Our target is a DUF3168 domain-containing protein from Planococcaceae. The site is the face of a helix, together with the loops and strands around it, and the binder is a nanobody.

Here is the target: MIEYVDPIPPIRRFFKENTDVHVDANTFQLNITEGLLVRSAGGFGFSRIQMIYRSKDEGAAMSGLISCMNLLEREASSITALQGSWCEREGNPIPSKDEETGAYEAWVYMRFEHIEA

And here is the starting nanobody: QVQLQESGGGLVQPGGSLRLSCAASGFTFSDSVMSWVRQAPGEGREWVSVISDSTGTTYYVDSVKGRFTIARDNVKNTLYLLMDSLKSDDTAVYYCAKFDLRKPSGEGIYWGQGTQVTVSS

Co-folded model of the target and the binder:
């Protein structure tokens, strides 16, 4: 039996405990110029999140995102609150620019697969 | 201690080619996301290319796509940048860089000393 668990708090805690990366949930705090955002992106029978890395230029944002993505892919199954889930990216990271702040960003969707009940 | 040593820069005519190398030590190279970053005179640093710790995922800034190739040799712990069809706008100091998840601020990136690339007629 698999209970739905909001994946965002455990993932945020994982990055806080294992990195020095600034991590926000759902929206970036005001004036963040460098850091990771994790937010829910839905899912049916699985959890899907979006990871967004913000930085001072496009390549820096890509480097930061790829580093965070790879870490999560390697370690997701050890995040106890996620009930033994494993995760992988849904496509390659994509650079973008936040129109409101002008910040350079890169993003990827990550899919978490649960062990079925 | 993380150490990054670039080499292979020099003076080249427009349309020419160079191969930059970065010898890496003091960390598990195969587990690291590596970058080439350049700084032209009087300008800020620009990320040129990024390569994943696994093979396959690369990023290139638009101005070098199709001309530059990033590569890594995990046996020799060496990062490469193969530069073809060089233009005067490519003139810069090129740095090898390692993103450090424990240092995400501007100080969270390890840099080599840089190697000068000069493209002029």
């Amino acid at each position: 039996m698999i209970e739905y668990v909001d994946p965002i708090p455990p993932i945020r805690r994982f990055f806080k405990e294992n990195t020095d990366v600034h991590v926000d949930a759902n929206t970036f705090q005001l004036n963040i110029t460098e850091g990771l955002l994790v937010r829910s992106a839905g899912g049916f029978g699985f959890s899907r999140i979006q990871m967004i890395y913000r930085s001072k230029d496009e390549g820096a944002a890509m480097s930061g995102l790829i580093s965070c993505m790879n870490l999560l892919e390697r370690e997701a199954s050890s995040i106890t609150a996620l009930q033994g889930s494993w995760c992988e990216r849904e496509g390659n990271p994509i650079p973008s620019k936040d129109e409101e702040t002008g910040a350079y960003e890169a993003w990827v969707y990550m899919r978490f697969e649960h062990i079925e009940a | 201690q993380v150490q990054l040593q670039e080499s292979g820069g020099g003076l080249v005519q427009p349309g020419g080619s160079l191969r930059l190398s970065c010898a890496a030590s003091g960390f598990t190279f195969s587990d690291s996301v590596m970058s080439w970053v350049r700084q032209a005179p009087g300008e800020g640093r620009e990320w040129v290319s990024v390569i994943s710790d696994s093979t396959g995922t690369t990023y290139y800034v638009d101005s070098v796509k199709g001309r530059f190739t990033i590569a890594r040799d995990n046996v020799k712990n060496t990062l490469y940048l193969l530069m073809d069809s060089l233009k005067s706008d490519d003139t810069a100091v090129y740095y090898c860089a390692k993103f450090d998840l424990r240092k995400p601020s501007g100080e969270g990136i390890y840099w080599g000393q840089g190697t000068q690339v000069t493209v002029s007629s």

All structures and effects on binding are computed, not measured. Numbering runs sequentially along each chain, without an antibody scheme.

At the start, the nanobody's Val33, Trp47, Val50, Tyr59, Phe99 and Leu101 lie along the target helix, while its Asp53 and Thr57 reach target arginines.

We begin with Ser35Phe in CDR1, which ranks worse than the start. The serine only grazes target Ser63, and with phenylalanine the nanobody cannot be placed reliably. There is probably too little room for a ring.

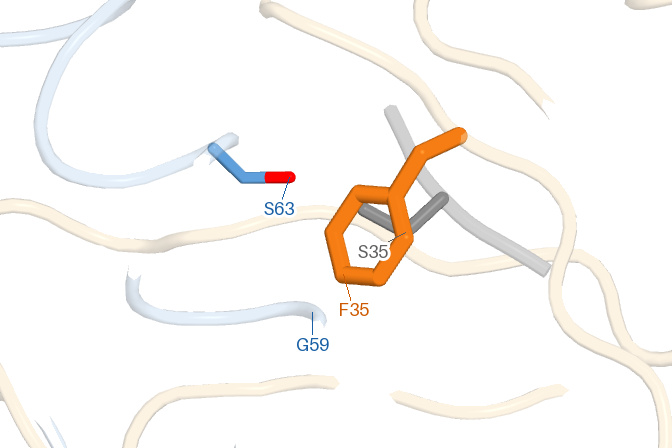
Ser35Phe near target Gly59 and Ser63, with the old side chain gray, the new one orange and target residues blue. Here and below, any dashes link polar atoms that lie close in one sampled model; the text follows the consensus of the predictions, so the two can differ.

With Val33Thr + Pro104Thr + Ser105Asp, predicted binding is reduced. Val33 in CDR1 rests on target Ile66 and Ser67, while the two CDR3 residues only brush the target. The new arrangement is uncertain, and we cannot single out one swap.

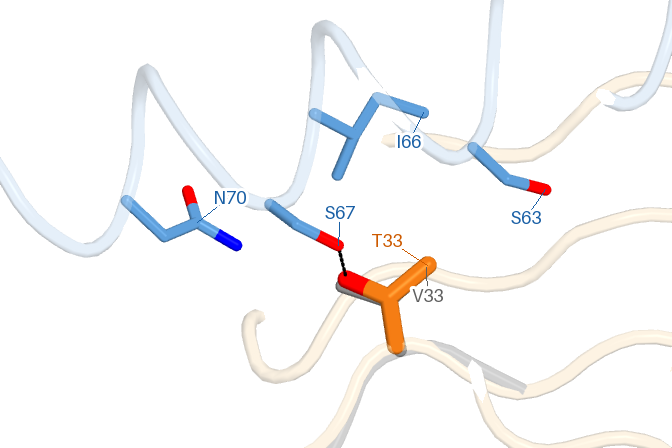
Val33Thr beside target Ser63, Ile66, Ser67 and Asn70.

Pro104Arg ranks better and becomes the running best. Arginine, like proline, hardly meets target Asp20, but binder Lys103 now leans on that aspartate, and binder Thr57 on target Ile66. Perhaps losing the rigid proline lets CDR3 settle, or positive charge suits the acidic neighbor.

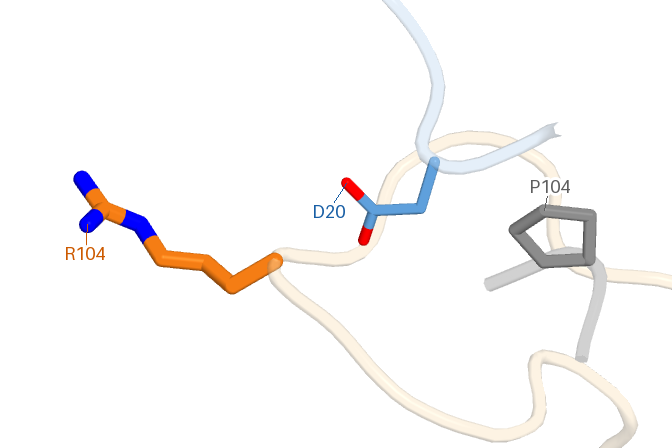
Pro104Arg near target Asp20, with the old binder overlaid on the new pose.

On that background we try Ser35His, and computed binding goes down sharply. The light touch on target Ser63 gives way to an unreliable model. As with phenylalanine, crowding is the likely cause.

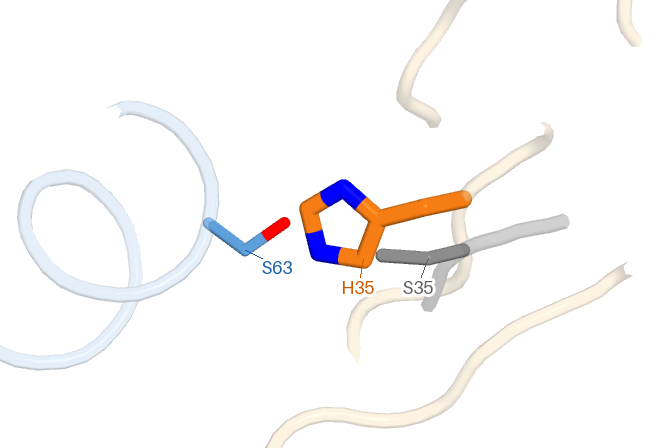
Ser35His beside target Ser63.

Val33Ile + Val50Gln + Phe99Arg ranks far worse. The original hydrophobic side chains cover target Tyr53, Ser63, Gly64, Ile66 and Ser67, and the variant finds no convincing placement. Added bulk or buried polar groups could be responsible.

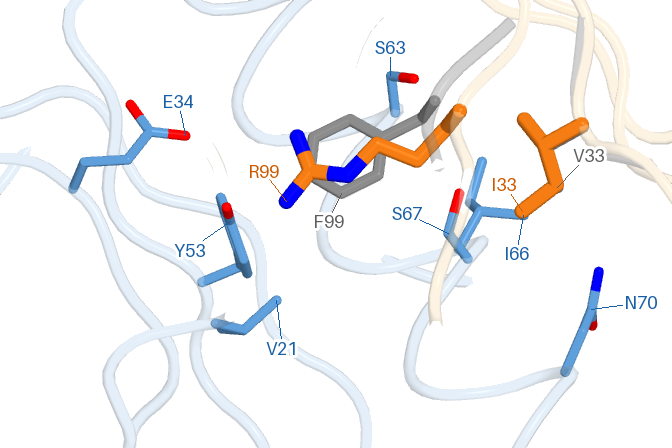
Phe99Arg and Val33Ile overlaid on the earlier pose, near target Tyr53, Ser63, Ile66 and Ser67.

In CDR3, Phe99Tyr + Leu101Met + Arg104His is predicted to destabilize the complex greatly. Phe99 normally lies against target Tyr53, Gly64 and Ser67, and Leu101 against target Thr19, Ser67 and Leu71. That fit may be disturbed, but we have no dependable structure to show how.

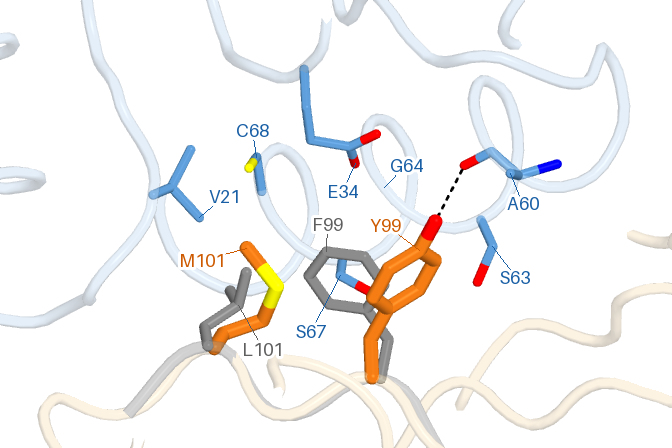
Leu101Met and Phe99Tyr among target Val21, Gly64, Ser67 and Cys68.

What about Leu101Tyr alone? It ranks far worse. Besides packing its side chain, the leucine forms a backbone-to-backbone hydrogen bond with target Asp20. Tyrosine leaves the docking uncertain, plausibly because its long, flat ring cannot fit between the target's loop and helix.

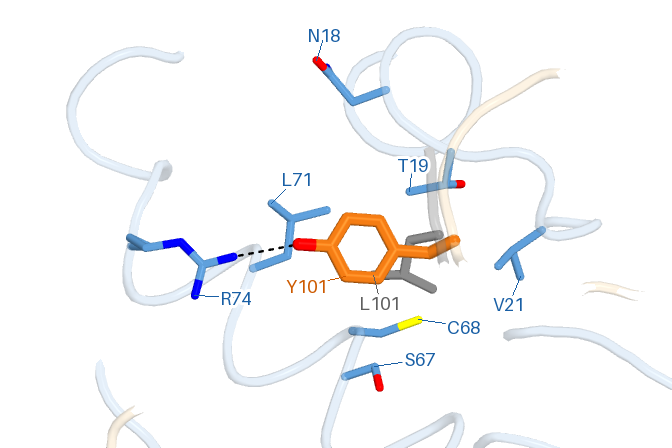
Leu101Tyr among target Thr19, Val21, Ser67 and Leu71.

Moving to CDR2, Asp53Leu greatly reduces predicted binding. The aspartate hydrogen-bonds to target Asn70 and forms a salt bridge with target Arg74. Leucine's side chain can do neither, which may be why no trustworthy complex emerges.

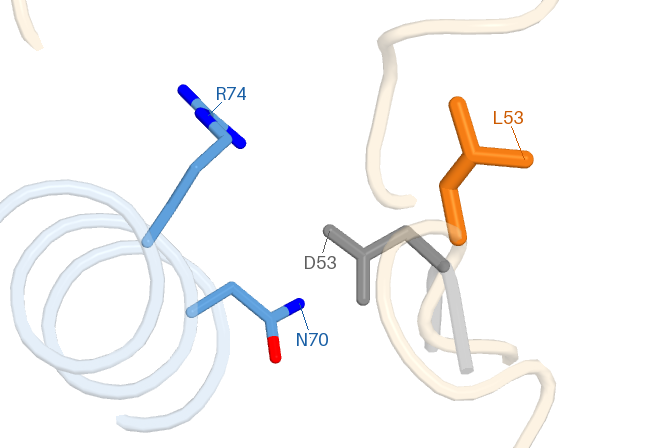
Asp53Leu beside target Asn70 and Arg74.

The variant Val33Thr + Asp53Leu + Arg104Thr ranks far worse. Thr33 stays on target Ile66 and hydrogen-bonds to target Ser67, but Leu53 and Thr104 find no lasting partner, and binder Thr57 leaves Ile66. Given its effect alone, Asp53Leu could be enough to explain the drop.

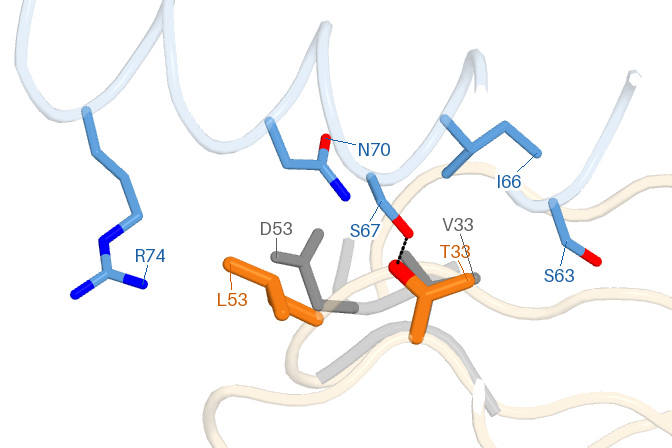
Val33Thr and Asp53Leu along target Ile66, Ser67, Asn70 and Arg74.

With Val33Asp, computed binding goes down steeply. Valine offers target Ile66 a nonpolar surface, whereas aspartate would probably have to shed water without gaining a compensating partner. The modelled placement is too doubtful to confirm this.

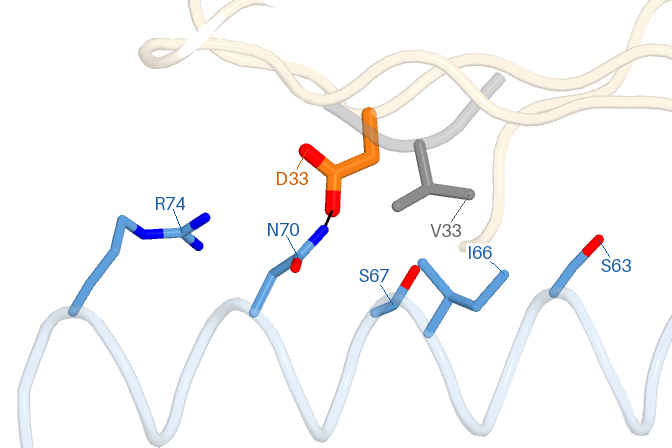
Val33Asp near target Ser63, Ile66, Ser67 and Asn70.

Next is Thr57Ile in CDR2, and predicted binding is improved, so it joins Arg104 in the running best. Both side chains touch target Ile66 and Pro93, but isoleucine presumably suits this hydrophobic patch better. Elsewhere, framework Trp47 gains a backbone hydrogen bond to target Asp57, while binder Asp53 loses its packing against target Asn70.

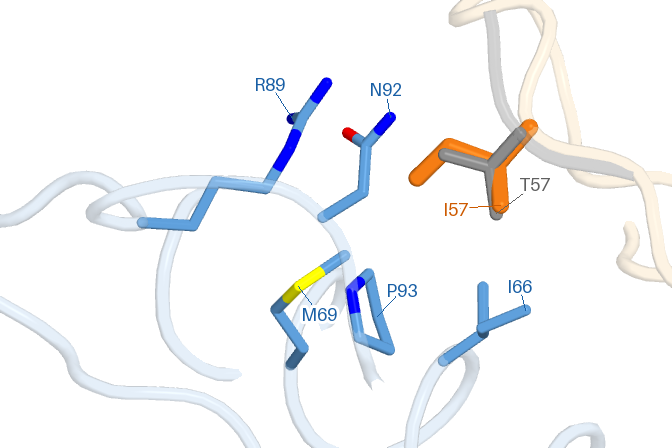
Thr57Ile among target Ile66, Met69, Arg89 and Pro93.

For Thr55Gly + Lys103Arg + Gly108Asn, computed binding goes up, and all three swaps are carried forward. Where Lys103 was only skimming target Asp20, Arg103 packs against it and forms hydrogen bonds involving each residue's backbone. Gly55 gives up a faint contact with target Arg89, and Asn108 brushes target Asp20 and Val21. Binder Phe99 also reaches Val21, as Leu101 leaves target Ser67. Arg103 is a tempting explanation, but no variant isolates it.

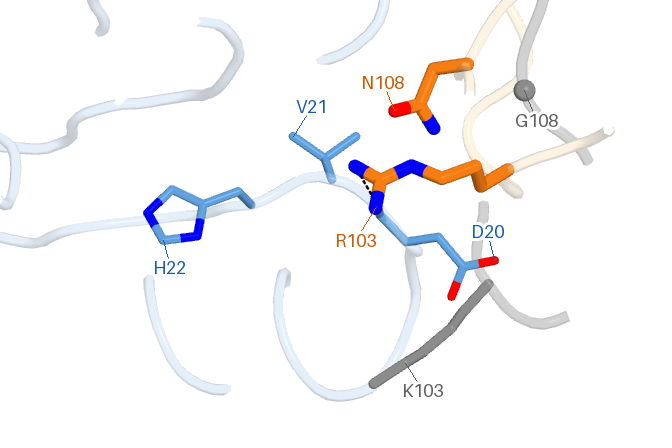
Lys103Arg and Gly108Asn near target Asp20, Val21 and His22, with the old binder overlaid on the new pose.

The reverse swap Ile57Thr ranks worse. Threonine keeps target Pro93 and hydrogen-bonds to target Arg89, but lets go of target Ile66. Among other shifts, binder Asp53 trades its hydrogen bond to target Asn70 for the Arg74 salt bridge. Hydrophobic cover seems worth more here than the polar contacts gained.

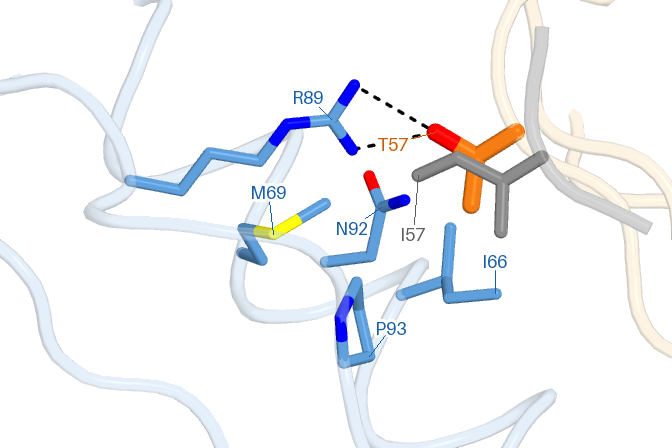
Ile57Thr among target Ile66, Arg89 and Pro93.

Leu101Gln is predicted to destabilize the complex severely. The nanobody docks differently, with residue 101 abandoning target Thr19, Asp20 and Leu71 for Ser96 and Lys97. A polar amide apparently cannot stand in for leucine at the original site.

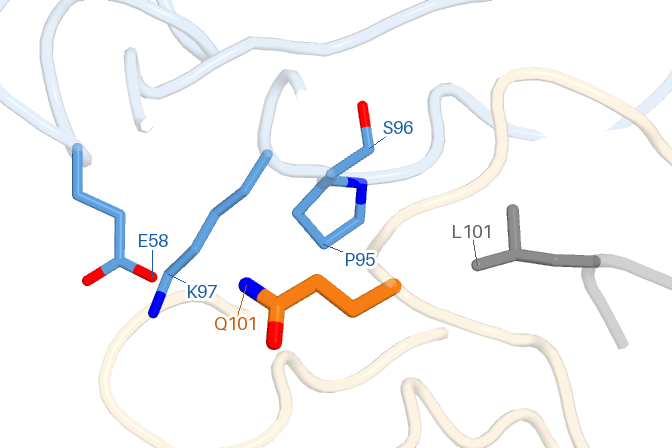
Leu101Gln near target Pro95, Ser96 and Lys97, with the old binder overlaid on the new pose.

Then comes Tyr59Arg + Arg102Lys + Arg103Phe, which ranks far worse. In CDR2, Arg59 keeps target Met62 and reaches Pro95, but loses tyrosine's packing against target Glu58 and Gly59 and its hydrogen bond to Glu58. Lys102 drops a hydrogen bond to the backbone of target Asn18. Phe103 drops one to the backbone of target Asp20, though its own backbone still bonds there. Any of these losses may contribute.

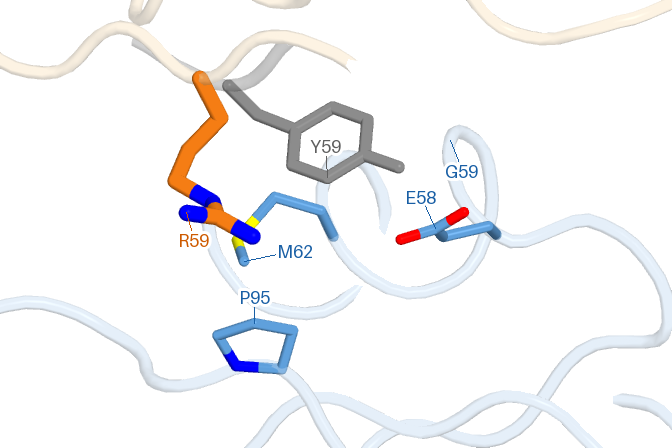
Tyr59Arg beside target Glu58, Gly59, Met62 and Pro95.

With Ser35Gly, predicted binding is much reduced. The slight contact with target Ser63 disappears, binder Ile57 leaves target Ile66, and binder Phe99 leaves target Val21 and Tyr53. Since both larger and smaller residues fare worse, serine may help support the shape of the binding face.

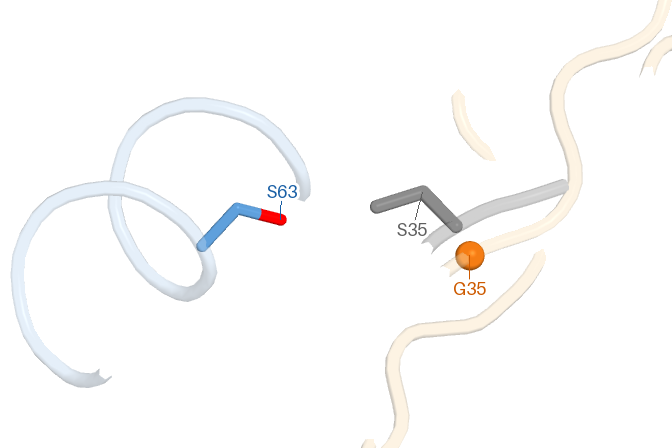
Ser35Gly beside target Ser63.

Leu101Ile ranks worse. Isoleucine retains leucine's contacts and adds target Val21, Ser67 and Cys68. However, binder Phe99 loses target Val21 and Tyr53, and binder Arg102 loses its bond to target Asn18. Branching closer to the backbone may win local contacts at the neighbors' expense.

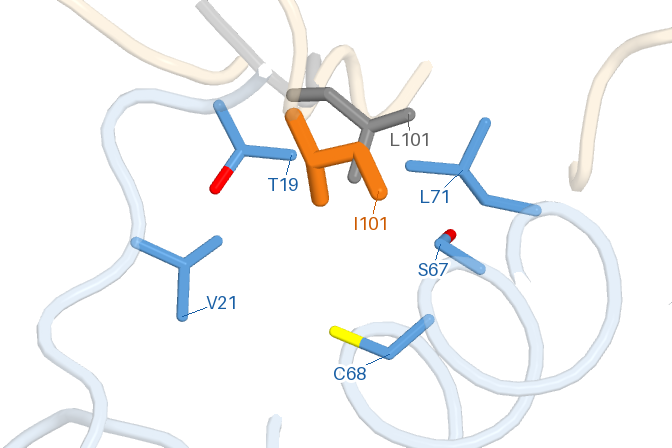
Leu101Ile among target Thr19, Val21, Ser67, Cys68 and Leu71.

The best design overall therefore carries Thr55Gly + Thr57Ile + Lys103Arg + Pro104Arg + Gly108Asn. It ranks far better than the start, and its interface is predicted with confidence.

Here is its sequence: QVQLQESGGGLVQPGGSLRLSCAASGFTFSDSVMSWVRQAPGEGREWVSVISDSGGITYYVDSVKGRFTIARDNVKNTLYLLMDSLKSDDTAVYYCAKFDLRRRSGENIYWGQGTQVTVSS

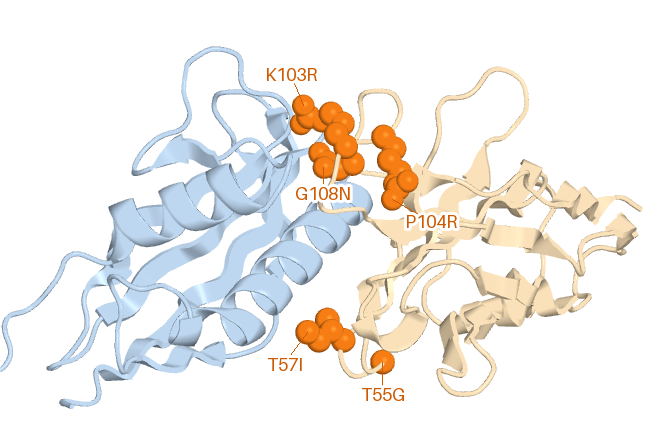
The final complex, with the target pale blue, the binder pale orange and side chains that differ from the start as orange spheres.

So what does this target want? The predictions favor closely fitted hydrophobic side chains along its helix: binder Val33 on target Ile66, Ile57 between target Ile66 and Pro93, and Leu101 against target Thr19 and Leu71. The binder's aromatic Trp47, Tyr59 and Phe99, with Val50, complete that surface, although none is tested alone.

Around it, they favor polar partners: binder Asp53 facing target Asn70, and Arg102 and Arg103 bonding to the target backbone at Asn18 and Asp20. They also prefer a small serine at binder position 35 and arginine over proline at 104, although both hardly touch the target.

They disfavor a negative charge at binder position 33, rings or glycine at 35, a hydrophobic leucine at 53, and an aromatic, polar or differently branched replacement for Leu101.